# Fitting a helical minibinder to a DUF2974 protein

A binding site that mixes oily and charged surfaces poses a sorting problem: a binder must cover the nonpolar patches without stranding charges away from water or a partner. This site, on a bacterial DUF2974 domain-containing protein, combined leucine- and phenylalanine-rich helices with clusters of ionizable side chains. All structures and binding changes described here were computational predictions, not observations.

Target sequence: MHLKANLIRYLKEYGGKTFQECPFSEVDALLFASLSYLKMQGIVPGFRKGEGVRWTEMAQHPEVEKMFTDPLYGKQHRRVFYLVLGSRRYRSVRVNYYKEWFDEGREAQFAAVTFLLGPTSVFVSFRGTDETLVGWKEDFNMSCMREVPSQHSALAYLKGVARFTDGRMILGGHSKGGNLAVYAAAYAPKQIQRRIRRIYSFDGPGFRRGFYEKPGFIQMEDRLCKIMPEQSLIGGLFVNYRKYRVIESYKRSSIWQHDLMQWKIRSGRFVYCKKLGKRSIRKTLVFNSWINSLSRRQRSEFVNTLYKLLRDTHVSDVGELFKKPVSILGGVLAGLFRLERERRQLFLHTIGRLFQAAVRQFGR

Starting minibinder, 82 residues: SKKEVFEAAKRLNDAFKKLVDAVENNPNISEKEFIKLLKEVLKRLKEFVKADKKDDGDDDDEDDAVEFFLELLEVIYVVFVY

Co-folded model of the target and the binder:
Amino acid sequence: MHLKANLIRYLKEYGGKTFQECPFSEVDALLFASLSYLKMQGIVPGFRKGEGVRWTEMAQHPEVEKMFTDPLYGKQHRRVFYLVLGSRRYRSVRVNYYKEWFDEGREAQFAAVTFLLGPTSVFVSFRGTDETLVGWKEDFNMSCMREVPSQHSALAYLKGVARFTDGRMILGGHSKGGNLAVYAAAYAPKQIQRRIRRIYSFDGPGFRRGFYEKPGFIQMEDRLCKIMPEQSLIGGLFVNYRKYRVIESYKRSSIWQHDLMQWKIRSGRFVYCKKLGKRSIRKTLVFNSWINSLSRRQRSEFVNTLYKLLRDTHVSDVGELFKKPVSILGGVLAGLFRLERERRQLFLHTIGRLFQAAVRQFGR
Amino acid sequence: SKKEVFEAAKRLNDAFKKLVDAVENNPNISEKEFIKLLKEVLKRLKEFVKADKKDDGDDDDEDDAVEFFLELLEVIYVVFVY
């Protein structure tokens, strides 16, 4: 039995070392990015007067186990939490300003939490939408009717943290959370930007090209640390930032490469590669071409139809998708036959554009 | 090889066009005929994913059509819903 050299092993090996003994690193940033996935509602305070809570207070909370209910990653979240709780390195950190964004009739769109590393130092951590199918259901409905950009909510959150804290800020997130961290930094007022020392995007998607030309991004770009696994799919979506670092993962599949618990960490550092894999580059070119070919209305209609097909398979969460994907795929495909004719035609045409994008990309 | 991936992509696209054309030209298409065309699409999808993996030197332990499905769902969730 071999223990993977990953975030868990890092916490076991470095948890006894203070930040003075071993300075804050990209791996500590990954830890704090990952902790935003814990469901902290009612355990960590929101924006109110007070210093937040220590890990021991969170661990003693009667509902502590609700933090670890993610269908895929709950056990890993629990393991990380208790390693952090027992660590000399993190014991003085306070956790505060937990916020989930909702609108009527939906689960969390995304969340954020702040780690108080010292009296003049904070880590602001962003998480994207909850991975439950209930959250997907509500997001699908929102995308059809009106857009509530989580990027603007991330900016508002950052402004809130700035009002309640002083000193240096580090921002970070994994996946969608990484995109939110970069966006919030780029659009923050100058006085807040001067406090931001680093921005970590762990496999977060990119932006449209005009974003990188914004003065706010240019002001912050030297502080951005974008990290992508070798076979990244998500990190290459949209226009990728020109500077990023590539790391090894234990998994070869793009889905599981995105799982930060698979990222290799040895001697307190990521195991770096020279460049993205060939499949990563080709997949992102195909998907980006496809995304760019679709109007907003086409995206909305496609997403609503896909959600209906998934709902009709009676899948309750993303964990079921990964546990019995053949059955669910079969149900989605069977549901295609039963769709109203015009809706089926639109859905199939949108899929056809993806395959056409693949033909164009591989024919070059 | 890249040529093999391209040819697999073309066969996938062609199979999918046949499904779309059949559905558009026959509003009363039988479920049996629909499933037959869909199975051909899935076969070509598996061939495309496998060819792409071989060109990259990748060897995996998952069903290739399922992998594509999950990657598509993740992209949609990250990109379209947000």

The binder had three helices. Helix 1 lay against the target's C-terminal helix, helix 2 led into an acidic loop beside a basic patch, and helix 3 ran along a largely nonpolar surface. Each candidate was made from the best design so far and compared with it.

## The far end of helix 3

The E71D, F80L variant showed essentially unchanged predicted binding. On binder helix 3, the shorter D71 kept the salt bridge to target K283. F80 had touched target W290, L294, R299, F302 and V303, whereas leucine reached only V303, suggesting that the ring's broad coverage was dispensable.

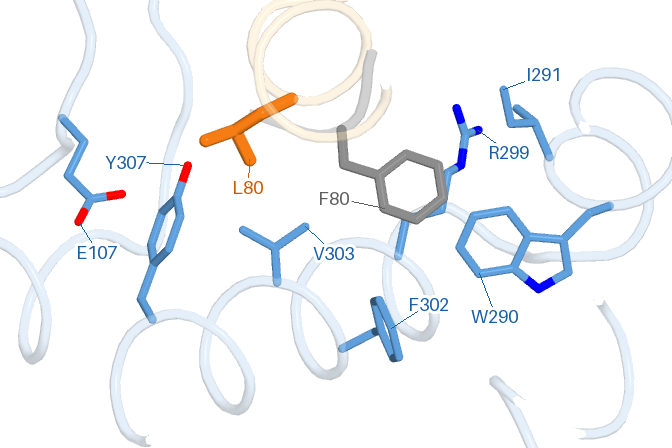
F80L near target W290, F302 and V303, with the old side chain gray, the new one orange and target residues blue. Only one of the repeated predictions is pictured each time, with dashes for its possible hydrogen bonds; only those that persist from model to model count as bonds in the text.

With V75M, V79W and F80L, the modelled grip neither tightened nor loosened appreciably. M75 met the same target residues as valine had, L233, L237 and F287. W79 added target F287 and R299 to its neighbors, while L80 again covered less. This stretch seemed to accept extra bulk without rewarding it.

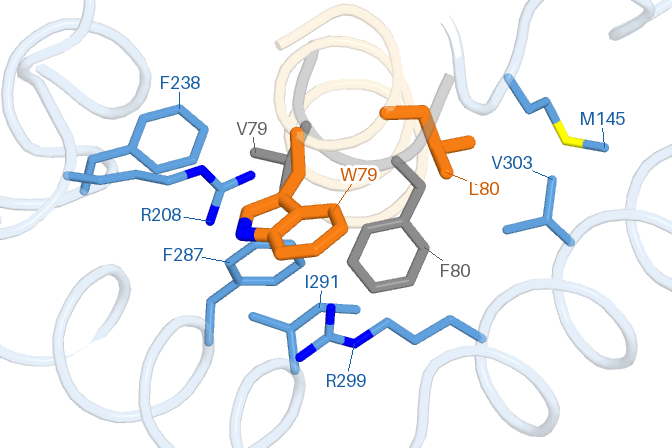
F80L and V79W among target F238, F287, I291, R299 and V303.

## Helices 1 and 2 and the acidic loop

A9E with E62Q was predicted to leave the binder far less able to bind. A9 in helix 1 had rested against target V359, and loop residue E62 had hydrogen-bonded to target W256. Crowding a carboxylate against nonpolar surface was a plausible cause, but the variant had no reliable bound arrangement to inspect.

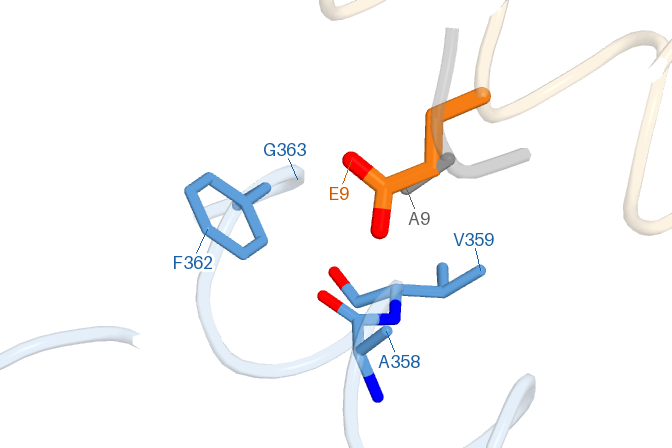
A9E beside target A358, V359 and F362.

Given K53L and F68N, the binder was expected to bind much less strongly. Position 53 in helix 2 lost contact with target R279. In helix 3, F68 had packed against target L354 and F355, while the small, polar asparagine merely grazed K283. Binder D55 also lost its hold on target K278, so both nonpolar packing and charge pairing may have suffered.

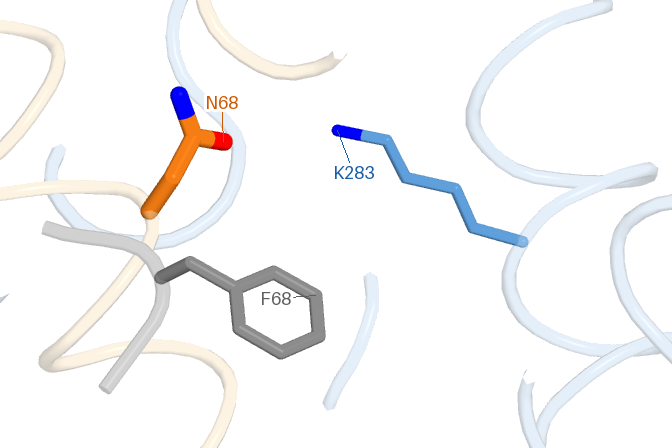
F68N near target K283, with the old binder overlaid on the new pose.

The F6L, D55Q candidate underperformed the best design so far in predicted binding. L6 retained the phenylalanine's target neighbors, V359, F362 and G363. At the end of helix 2, however, D55 had formed salt bridges with target K278 and R282, and neutral glutamine only leaned on R282. The missing charge was the more visible suspect.

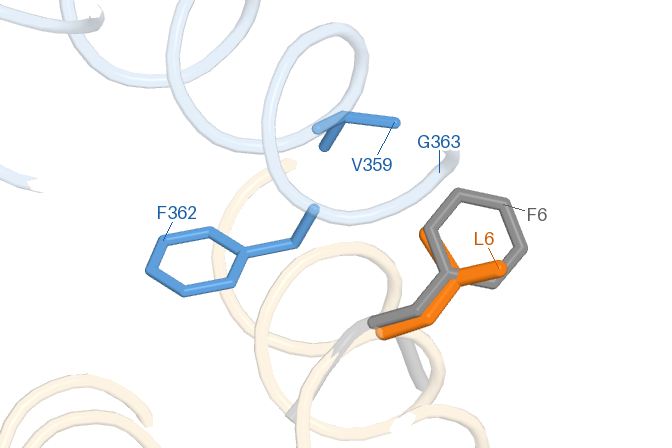
F6L against target V359, F362 and G363.

The V5P, E67Y, L73I variant probably bound about as strongly, according to the prediction. P5 still touched target F362, and I73 kept target W136 while trading L306 for L310. Y67 gave up a salt bridge to target R279, so apparently not every charge pair was essential.

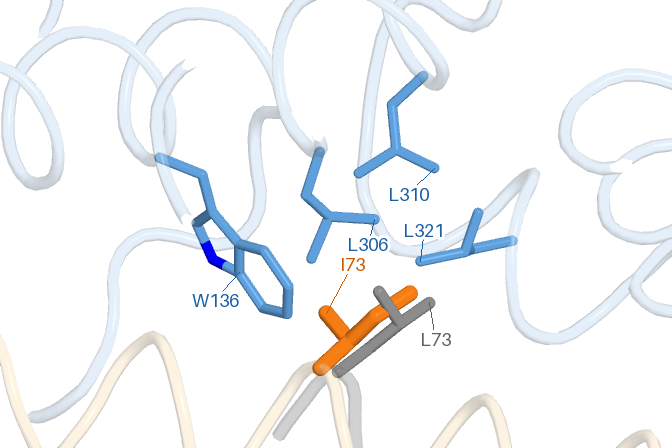
L73I among target W136, L306, L310 and L321.

L42S with G57N showed reduced predicted binding. L42 in helix 2 had covered target L333, a contact that the small, polar serine could not maintain. G57 had only brushed target R252, and asparagine found no lasting partner. Lost packing or the loss of a flexible loop glycine could have been responsible.

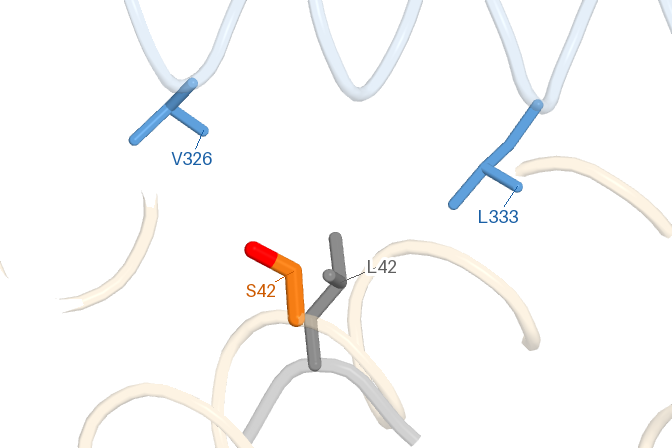
L42S near target V326 and L333.

## The middle of helix 3 and the flanking contacts

With D60N and E74M, the computed grip tightened. Loop residue 60, previously without a stable partner, now touched target R252. E74 had held a charge against target I234 and I255; methionine kept both neighbors and reached H258. An uncharged, flexible chain plausibly suited those isoleucines better, although neither change was tested alone. Both were carried forward in the new best design so far.

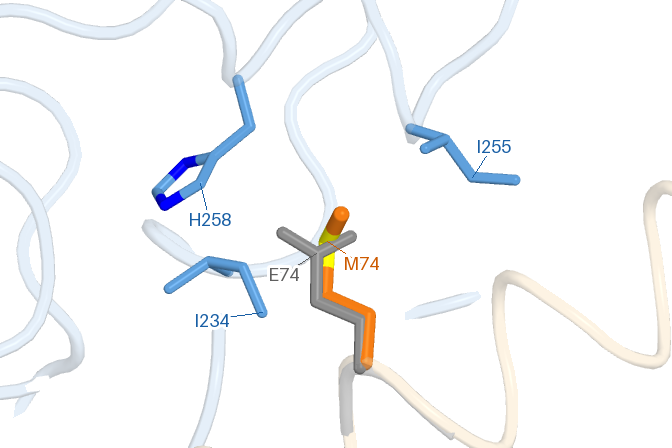
E74M beside target I234, I255 and H258.

F16Y, E31K and V75M together were predicted to leave the binder much less able to bind. All three positions kept their target neighbors, and Y16 in helix 1 even added a hydrogen bond to the backbone of L348. Elsewhere, binder E67 lost its salt bridges and F68 slipped off target L354. Since V75M had been tolerated in an earlier combination, suspicion fell on the tyrosine or the charge reversal in helix 2.

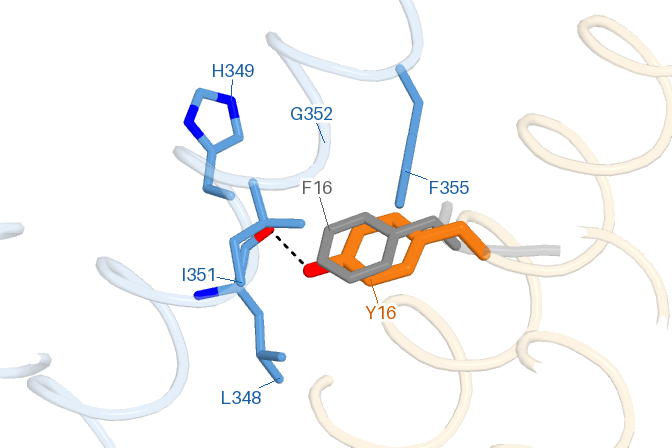
F16Y beside target L348, I351, G352 and F355.

Changed by L12F, D55E and D56V, the binder was expected to bind far less strongly. F12 still met target F355. E55 kept the salt bridge to target R282 but lost K278, and V56 could not reproduce the aspartate's hydrogen bonds to target Q231 and the backbone of K278 and R279. Helix 1 also lost contacts near its start. The basic patch may have needed the short aspartates, though the bulkier F12 could have contributed.

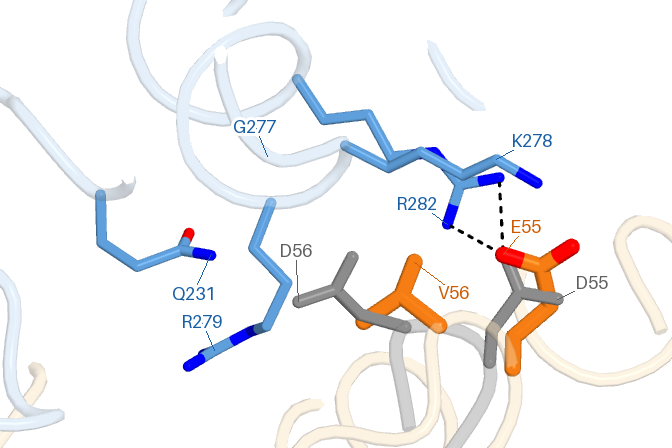
D56V and D55E near target Q231, K278, R279 and R282.

The E31T, D59S candidate fell far behind the best design so far in predicted binding. T31 still touched target F337, and S59 lost only a glancing contact with target R252. Farther away, binder E67 parted from target K283, and binder F80 from W290 and I291. Both changes removed negative charge, but the local contacts did not explain so large a drop.

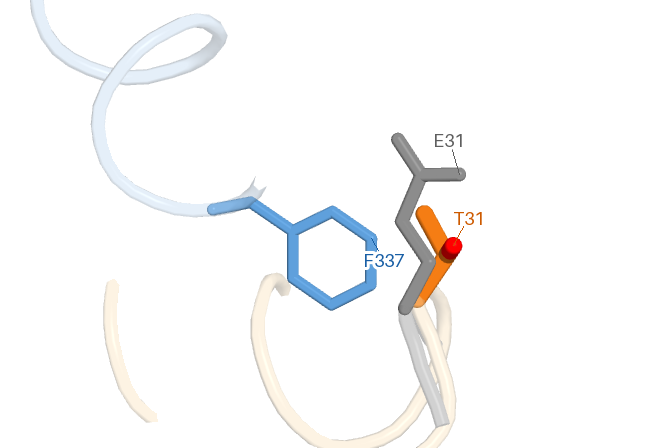
E31T against target F337.

The F16H, E71D, Y77R variant probably bound more strongly, by the computed comparison. H16 preserved the ring's packing and hydrogen-bonded to the backbone of target L348 and G352, while D71 kept the salt bridge to K283. Y77 had rested on target T129 and W136; arginine stayed against W136, hydrogen-bonded to the T129 backbone and formed salt bridges with E131 and D139.

That charge match was an appealing explanation, especially as E71D had appeared in a neutral candidate, but H16 could also have helped. All three changes were carried forward in the new best design so far.

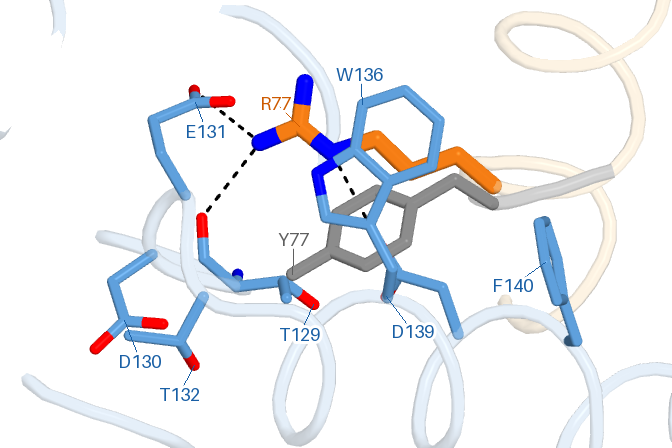
Y77R near target T129, E131, W136 and D139.

## Around the edges of the interface

N60S with F80L showed about the same predicted binding. N60 now only skimmed target R252, S253 and R279, and serine let go of them. L80 kept the ring's current partners, target S143 and V303, and added F140. This hinted that the earlier gain owed more to M74 than to N60.

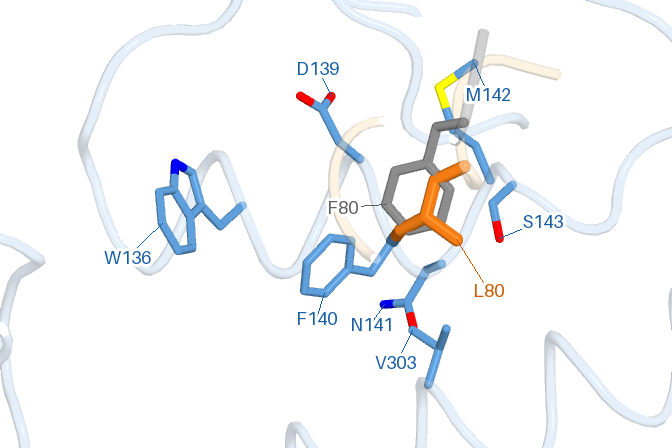
F80L near target F140, S143 and V303.

With E62M, V79G and F80L, the modelled grip hardly changed. M62 replaced a hydrogen bond to target S253 with simple packing, G79 nearly lost touch with target F238 and I291, and L80 stayed on V303. Having accepted both tryptophan and glycine, position 79 seemed undemanding.

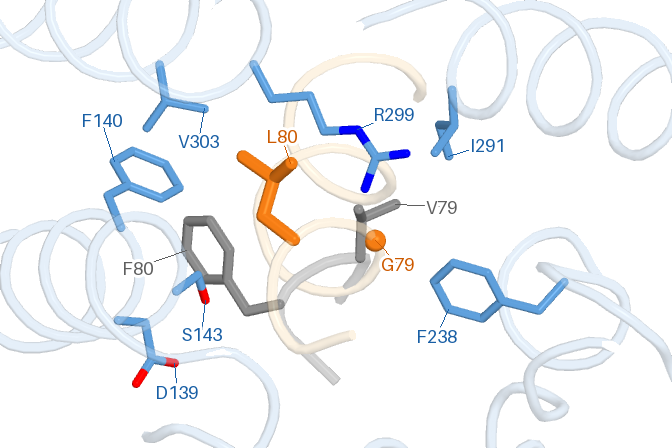
F80L and V79G near target F238, I291, R299 and V303.

F6H with V75A was predicted to leave the binder about as able to bind. H6 retained the ring's neighbors and hydrogen-bonded to the backbone of target V359. A75 kept only target F287, losing L233 and L237. Either both changes were mild or their effects offset each other.

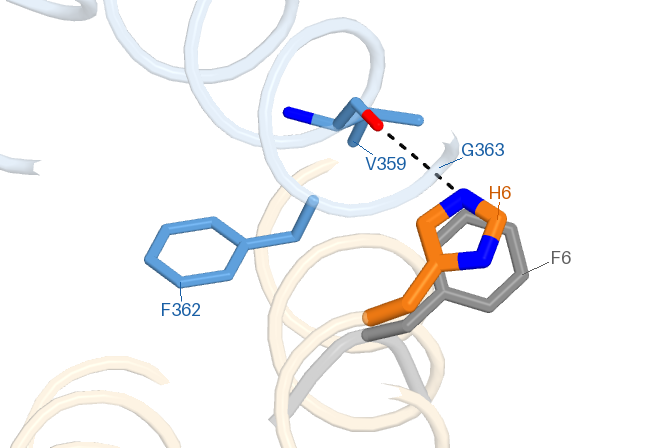
F6H against target V359, F362 and G363.

Given F34H and L42I, the binder was expected to bind about as strongly. In helix 2, H34 still met target L336, F337 and R344. Unlike the earlier serine, I42 kept contact with target L333, consistent with a preference for a nonpolar side chain there.

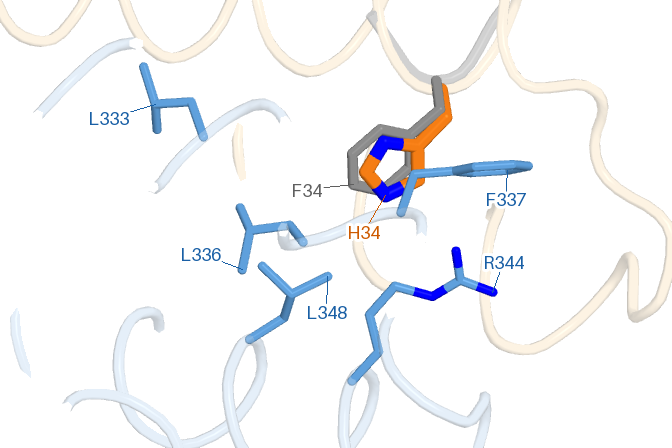
F34H beside target L336, F337 and R344.

## What this target wants

The best design overall carried F16H, D60N, E71D, E74M and Y77R. It had a confidently modelled interface and was predicted to bind better than the starting design.

Final sequence: SKKEVFEAAKRLNDAHKKLVDAVENNPNISEKEFIKLLKEVLKRLKEFVKADKKDDGDDNDEDDAVEFFLDLLMVIRVVFVY

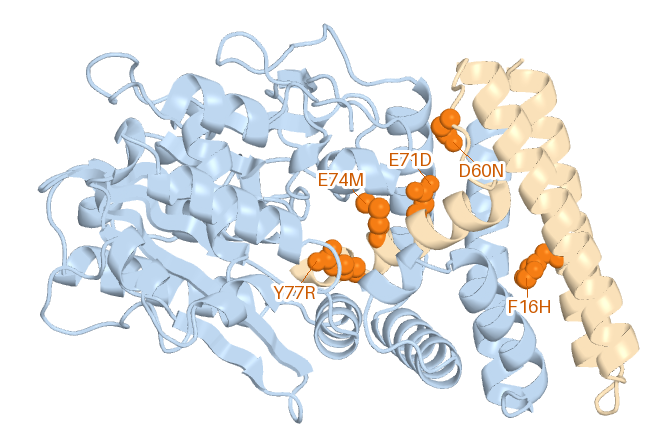
The final complex, with the target pale blue, the binder pale orange and side chains that differ from the start shown as orange spheres.

Because changes came in groups, individual preferences remained inferences. The predictions favored a nonpolar core of contacts: binder F68 on target L354 and F355, leucine or isoleucine at 42 on L333, and methionine at 74 against I234 and I255. Along helix 1, they favored a small residue at 9 and a ring at 16, where histidine could both pack and reach the target backbone.

For the charged regions, they favored arginine at binder position 77 facing target E131 and D139, and aspartates at 55 and 56 beside K278, R279 and R282. Either acid served at 71 opposite K283, and positions 60, 75, 79 and 80 tolerated variation.

The combinations to avoid, by these predictions, included those that put a charge at 9, small polar residues at 42 or 68, or tyrosine at 16, and those that replaced E31, D55 or D56.